# Side-chain swaps in a minibinder against a Kiloniella SAM-dependent methyltransferase

The target is a SAM-dependent methyltransferase from Kiloniella, or possibly one domain of it: MTSQTTKTSSPAPDARRYAPATERNRQVIFEILKGHAPEAGTLLEIASGTGEHAAWIGSRLPTLTWQTSEYDTDLFPSITAHIMASGAKNITPPIHIDTTQKNWGLEEGKLIQLQNKTDAIICANMIHIAPWEVAIGLIQGASKFLTPNGFLFIYGPFFQSGVKTALSNIEFDNWLKKRDSSWGIRQLDDVKNLAQDHGLLLHNIHTMPANNLFLQFKKISKI

The starting design is a 92-residue minibinder: DEEIEKAFTEAAEVFSKIGEGNNIDSVIKVYDLLNDLEILLEGKINPEEVIEKVGAVLEEAMSIINPESPDADEAIQDVLKQVEEILEKAAQ

The site includes a helical stretch of the target carrying L167, S168, E171, F172 and W175, the helical residue R24, and loop residues such as A19, P20, A21, N125, I129 and A210. The binder meets it mostly with helix 2. Binder I24, V27, I28 and Y31 cover the largely hydrophobic surface around target I129 and W175. Further along, binder D36 pairs with target R24, and binder E38 reaches target L167 and S168.

All structures and binding outcomes here are computed predictions, not measurements. Each mutant is compared with the parent, meaning the best design so far, and every swap is in the binder.

## D25W and N35D

Both swaps are in helix 2, where D25 rests against target A19, and N35 hydrogen bonds to target S168 and touches A210. The mutant ranks lower, so the parent stays.

W25 spreads across target R17, A19, G49, T50 and L75, and D35 hydrogen bonds to target S168 and N211. Meanwhile, binder E38 loses a hydrogen bond to S168. The added surface may not pay for disturbing that polar network, though neither swap can be blamed individually.

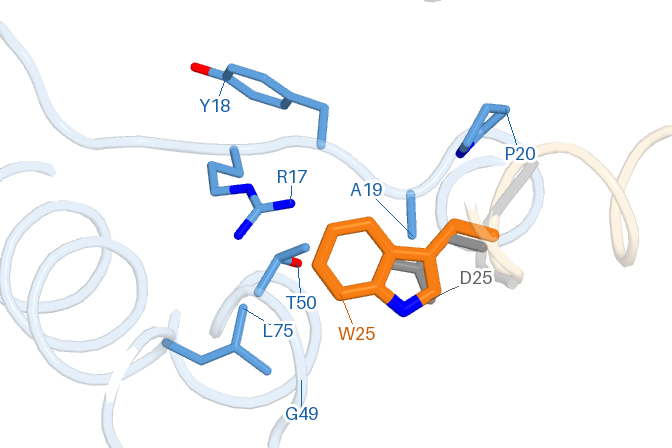
D25W near target R17, A19, G49, T50 and L75, with the old side chain gray, the new one orange and target residues blue. The close-ups each come from a single predicted structure, whose polar contacts are dashed; the text counts only contacts that most of the models share.

## L33R and E84M

L33 in helix 2 and E84 in helix 4 each just graze target R24. With both replaced, the design ranks far lower and is dropped.

The binder cannot be placed reliably, so there are no new contacts to read. Adding a positive charge and removing a negative one beside an arginine plausibly makes the electrostatics unfavorable.

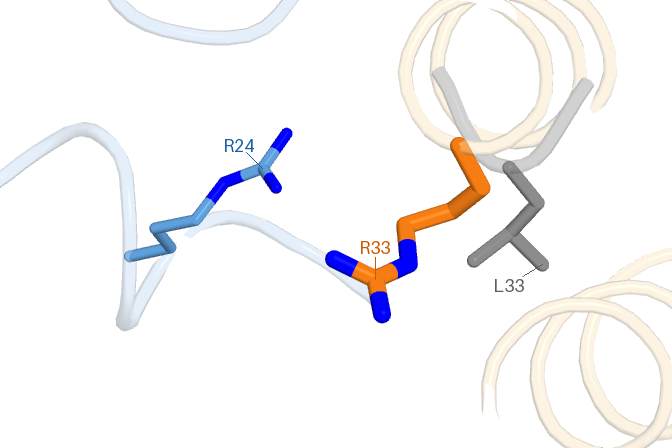
L33R beside target R24.

## A12G

A12, in helix 1, has only marginal contact with target E171. Removing its methyl group gives a mutant that ranks higher and becomes the parent.

G12 has no consistent contact with the target, but helix 2 changes its hydrogen bonding. Binder D32 gains a bond to target N212, and binder L34 and N35 gain backbone bonds to target S168, while N35 gives up its earlier bond there. Glycine usually costs helix stability, but here the smaller residue may let the binder settle more favorably.

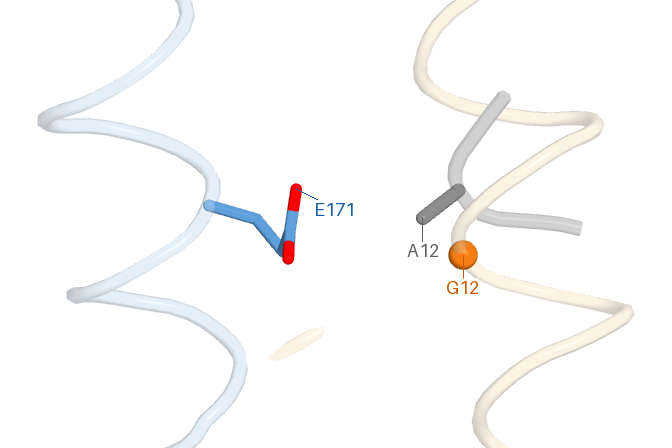
A12G near target E171.

## I28M and D36E

In helix 2, I28 nestles against target A21, N125 and I129, while D36 forms a salt bridge with target R24 and touches A210. This pair ranks lower and is not kept.

E36 retains both partners and adds a hydrogen bond to the backbone of target A210. M28 keeps target N125 and I129 but loses A21. That makes methionine the likelier cause, although this mutant alone cannot separate the swaps.

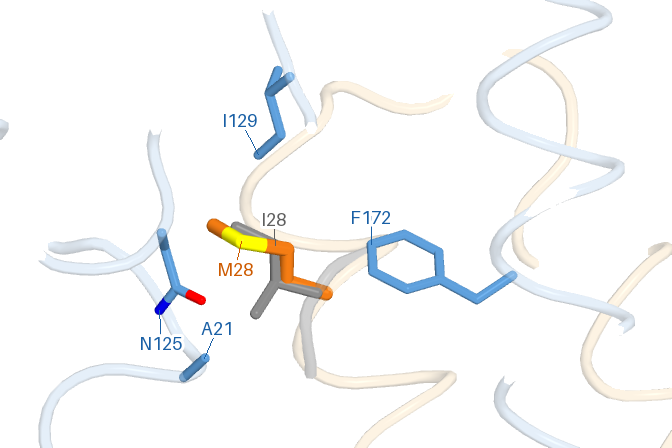
I28M among target A21, N125, I129 and F172.

## D25M

Methionine replaces the helix 2 aspartate that lies against target A19. The result ranks far lower, and D25 stays.

M25 still touches A19, but contacts disappear elsewhere: binder V27 leaves target F172, and target R24 loses both its packing with binder K29 and its salt bridge with binder E84. The aspartate may help position the helix in a way its modest direct contact does not reveal.

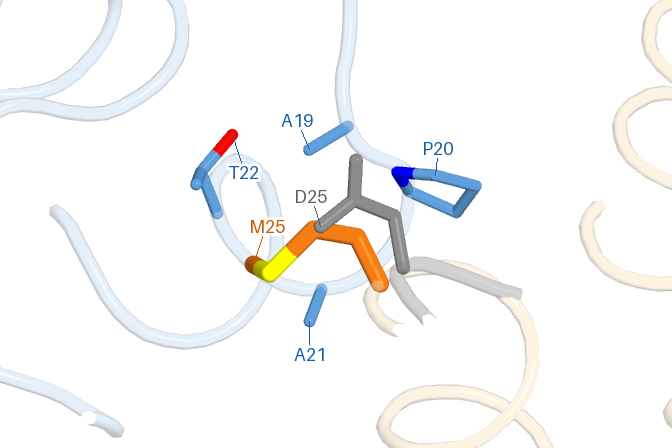
D25M alongside target A19, P20, A21 and T22.

## K29D

This swap reverses the charge of K29, which lies along target P20, A21 and R24 from helix 2. The mutant ranks lower, leaving the parent in place.

D29 makes a salt bridge with target R24 and a hydrogen bond to the A21 backbone. However, binder D36 loses its own bridge to R24, and binder I28 comes away from A21. The new acid seems to compete for an arginine that already has a partner.

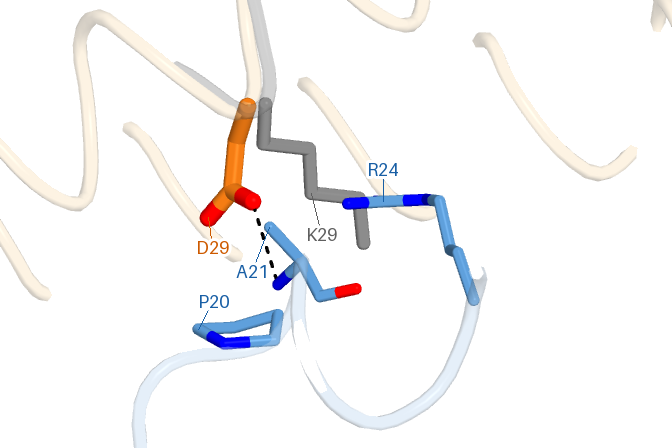
K29D with target P20, A21 and R24.

## K29D and K53E

Here K29, next to target P20, A21 and R24, again becomes aspartate, and helix 3 residue K53, which has no lasting target contact, becomes glutamate. The combination ranks lower than the parent and is set aside.

D29 bridges to target R24 but no longer packs against P20 or A21, and binder L33 now touches R24. Once more, binder D36 loses its salt bridge and binder I28 loses target A21. E53 stays out of the interface and apparently does nothing to rescue the trade.

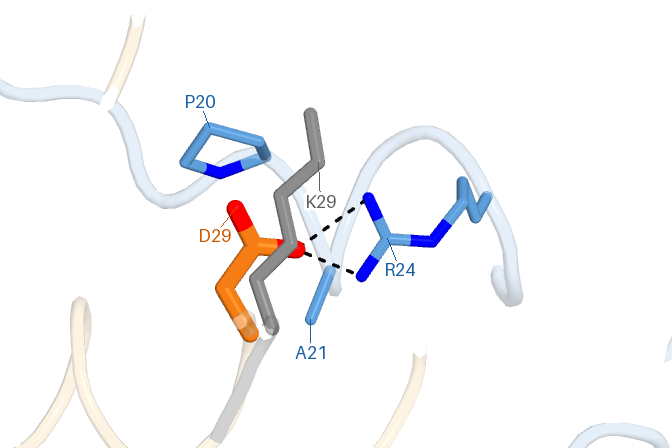
K29D in the double mutant, near target P20, A21 and R24.

## K29R and E38N

K29 contacts target P20, A21 and R24. Further along helix 2, E38 packs against target A166 and L167 and hydrogen bonds to the L167 and S168 backbone and the S168 side chain. The double mutant ranks far lower and is discarded.

No dependable binding pose emerges. Asparagine is shorter than glutamate and uncharged, so it probably cannot maintain the E38 network, but the bulkier arginine at 29 could also contribute.

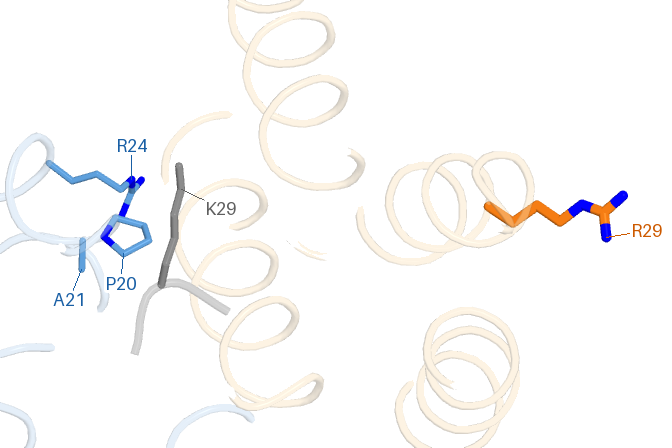
K29R laid onto the parent's pose, with target P20, A21 and R24.

## I28M

Now I28, packed against target A21, N125 and I129, becomes methionine on its own. It ranks far lower, so isoleucine remains.

M28 again keeps target N125 and I129 and loses A21, this time also reaching F172. A compact, branched side chain seems to fit better than a long, flexible one. Since the earlier pairing with D36E fell less far, D36E may have softened the damage.

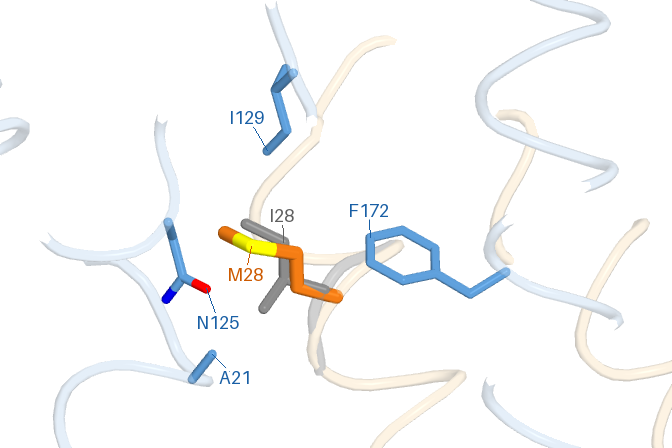
I28M alone, surrounded by target A21, N125, I129 and F172.

## D25L and D36E

These helix 2 swaps alter D25, against target A19, and D36, which bridges to target R24 and touches A210. Together they rank far lower, and neither is carried forward from this mutant.

The binder shifts. L25 only brushes target T50, and E36 hydrogen bonds to the target A210 backbone without bridging to R24. Binder F8, V27 and I28 lose target L167, F172 and A21 respectively, and binder E85 approaches the like charge of target E171. Given D25M, loss of the aspartate at 25 is the stronger suspect.

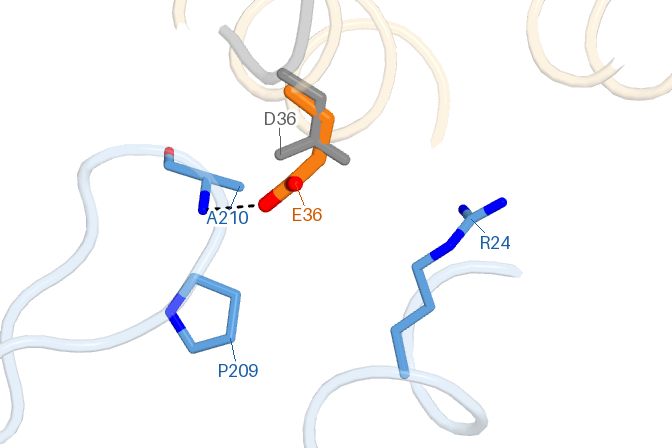
D36E near target R24, P209 and A210.

## Y31G and L34M

In the middle of helix 2, Y31 lies against target E171, F172 and W175, and L34 makes a backbone hydrogen bond to target S168. This mutant ranks far lower, and the parent is retained.

Its placement on the target is too uncertain to interpret. Glycine removes an entire aromatic ring and makes the main binding helix more flexible, which likely outweighs the milder L34M, though the two are not tested separately.

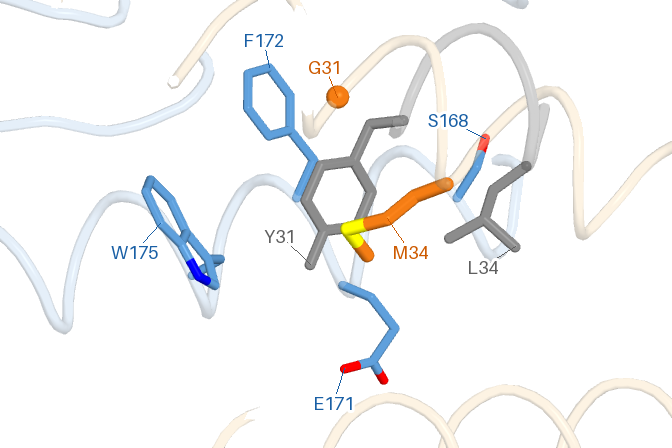
L34M and Y31G facing target S168, E171, F172 and W175.

## D25Q

D25, the neighbor of target A19, is swapped for a polar but neutral glutamine. The design ranks far lower and is not adopted.

Q25 keeps the A19 contact, and binder N35 gains a hydrogen bond to the target A210 backbone. However, binder I28, K29 and I39 lose their packing against target A21, R24 and A210 respectively. Polarity alone appears insufficient: aspartate's charge, short length or both seem to matter.

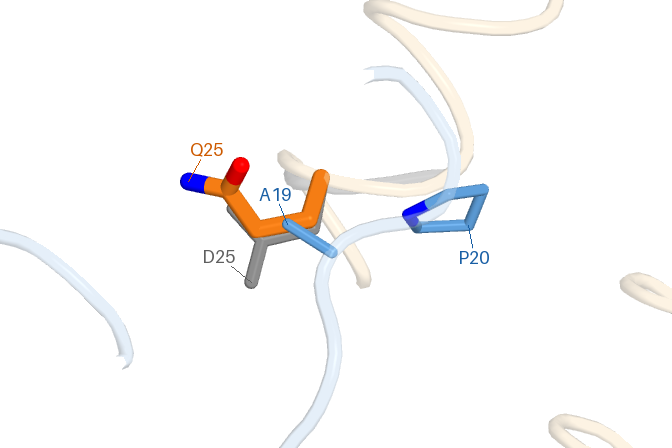
D25Q next to target A19 and P20.

## Y31F

This swap removes only the hydroxyl from the ring that meets target E171, F172 and W175. The mutant ranks far lower, so tyrosine stays.

F31 touches the same residues, but binder V27, K29 and I39 lose contact with target F172, R24 and A210 respectively. The hydroxyl may influence how the helix sits, although its local contacts do not explain so large a drop.

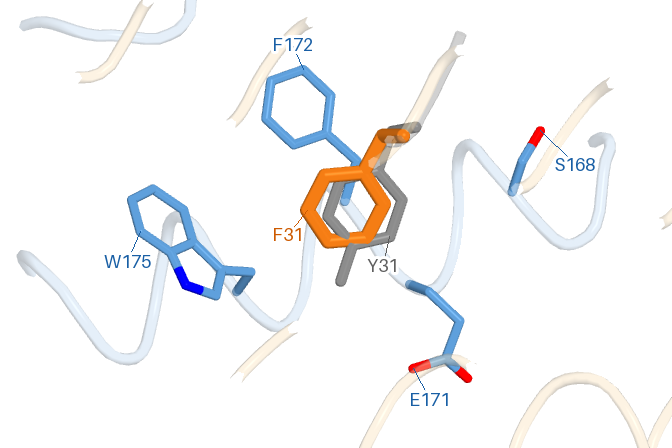
Y31F with target S168, E171, F172 and W175.

## E20A

Binder E20, in helix 1, only skims target W175. The alanine mutant ranks about the same, and the parent is unchanged.

A20 makes no persistent target contact, which suggests that the glutamate contributes little at this edge of the interface.

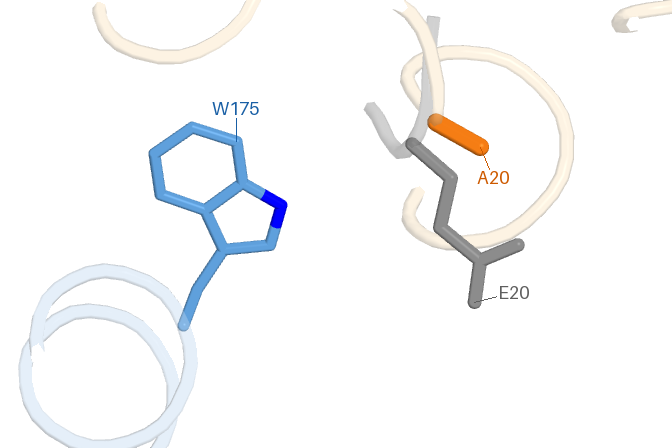
E20A near target W175.

## F8T and E38V

F8 in helix 1 covers target L167 and S168, while E38 in helix 2 hydrogen bonds to the same pair and also touches A166. Swapping both ranks far lower, so the parent stands.

The prediction settles on no reliable pose. Threonine offers much less packing surface than phenylalanine, and valine's side chain cannot hydrogen bond, so this end of the site probably loses its support. How much each swap costs is unknown.

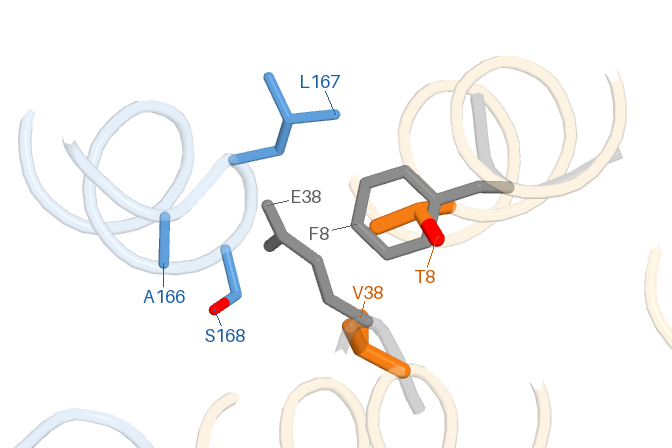
E38V and F8T around target A166, L167 and S168.

## D36E and G43D

D36 pairs with target R24 and touches A210, while G43, later in helix 2, has no regular target contact. This mutant ranks higher and becomes the parent.

E36 preserves both the salt bridge and the packing, and D43 makes no steady contact, so these contacts do not explain the gain. Glutamate favors helices more than aspartate does, and replacing glycine may stiffen helix 2. Either swap, or both, could be responsible.

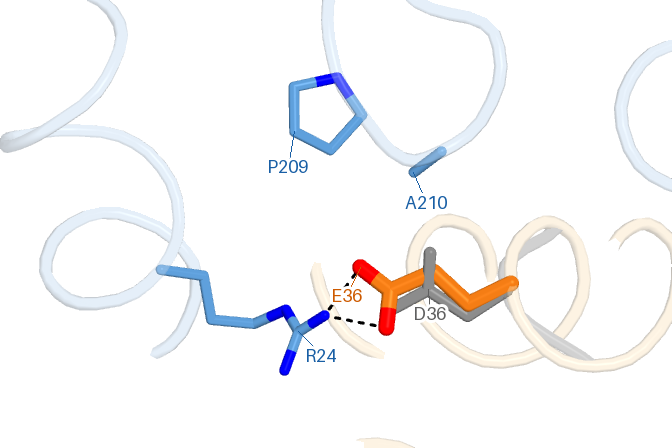
D36E with target R24, P209 and A210.

## The design with A12G, D36E and G43D

The best design overall carries these three swaps and ranks far higher than the start, with a confidently predicted interface: DEEIEKAFTEAGEVFSKIGEGNNIDSVIKVYDLLNELEILLEDKINPEEVIEKVGAVLEEAMSIINPESPDADEAIQDVLKQVEEILEKAAQ

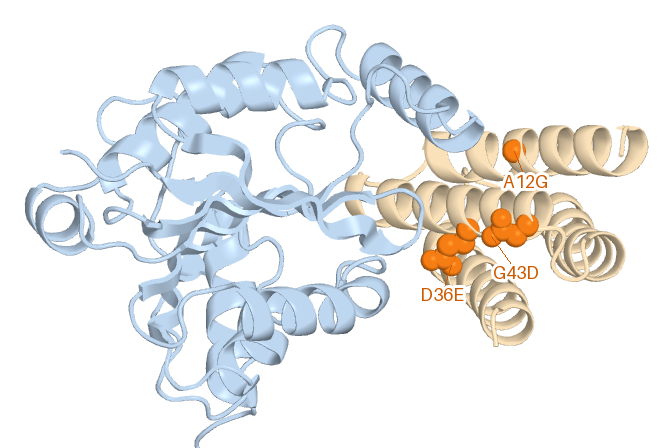
The whole final complex, with the target pale blue, the binder pale orange and the side chains that differ from the start as orange spheres.

## What this target wants from a binder

The predictions favor a helix with a hydrophobic section followed by a polar, acidic one. Binder I24, V27, I28 and Y31 cover the surface around target I129, F172 and W175. Single swaps favor branched isoleucine over methionine at 28, and tyrosine over phenylalanine at 31. Beside them, position 25 favors aspartate, as every mutant replacing it ranks lower.

In the polar section, binder D32 hydrogen bonds to target N212, and binder N35 to target N169 and N211. Binder E38 holds the target L167 and S168 backbone, with binder F8 against L167. A long acid and an aromatic ring look preferable there, though that evidence comes only from double mutants. Binder E36 and E84 pair with target R24, and binder E42 with target K164.

The predictions disfavor an acid at binder position 29 that competes for target R24, and possibly extra positive charge near that arginine. They also disfavor new local contacts bought at the expense of existing ones along helix 2. The modelled gains come with small changes that leave the central contacts intact: glycine at 12, and glutamate at 36 together with aspartate at 43.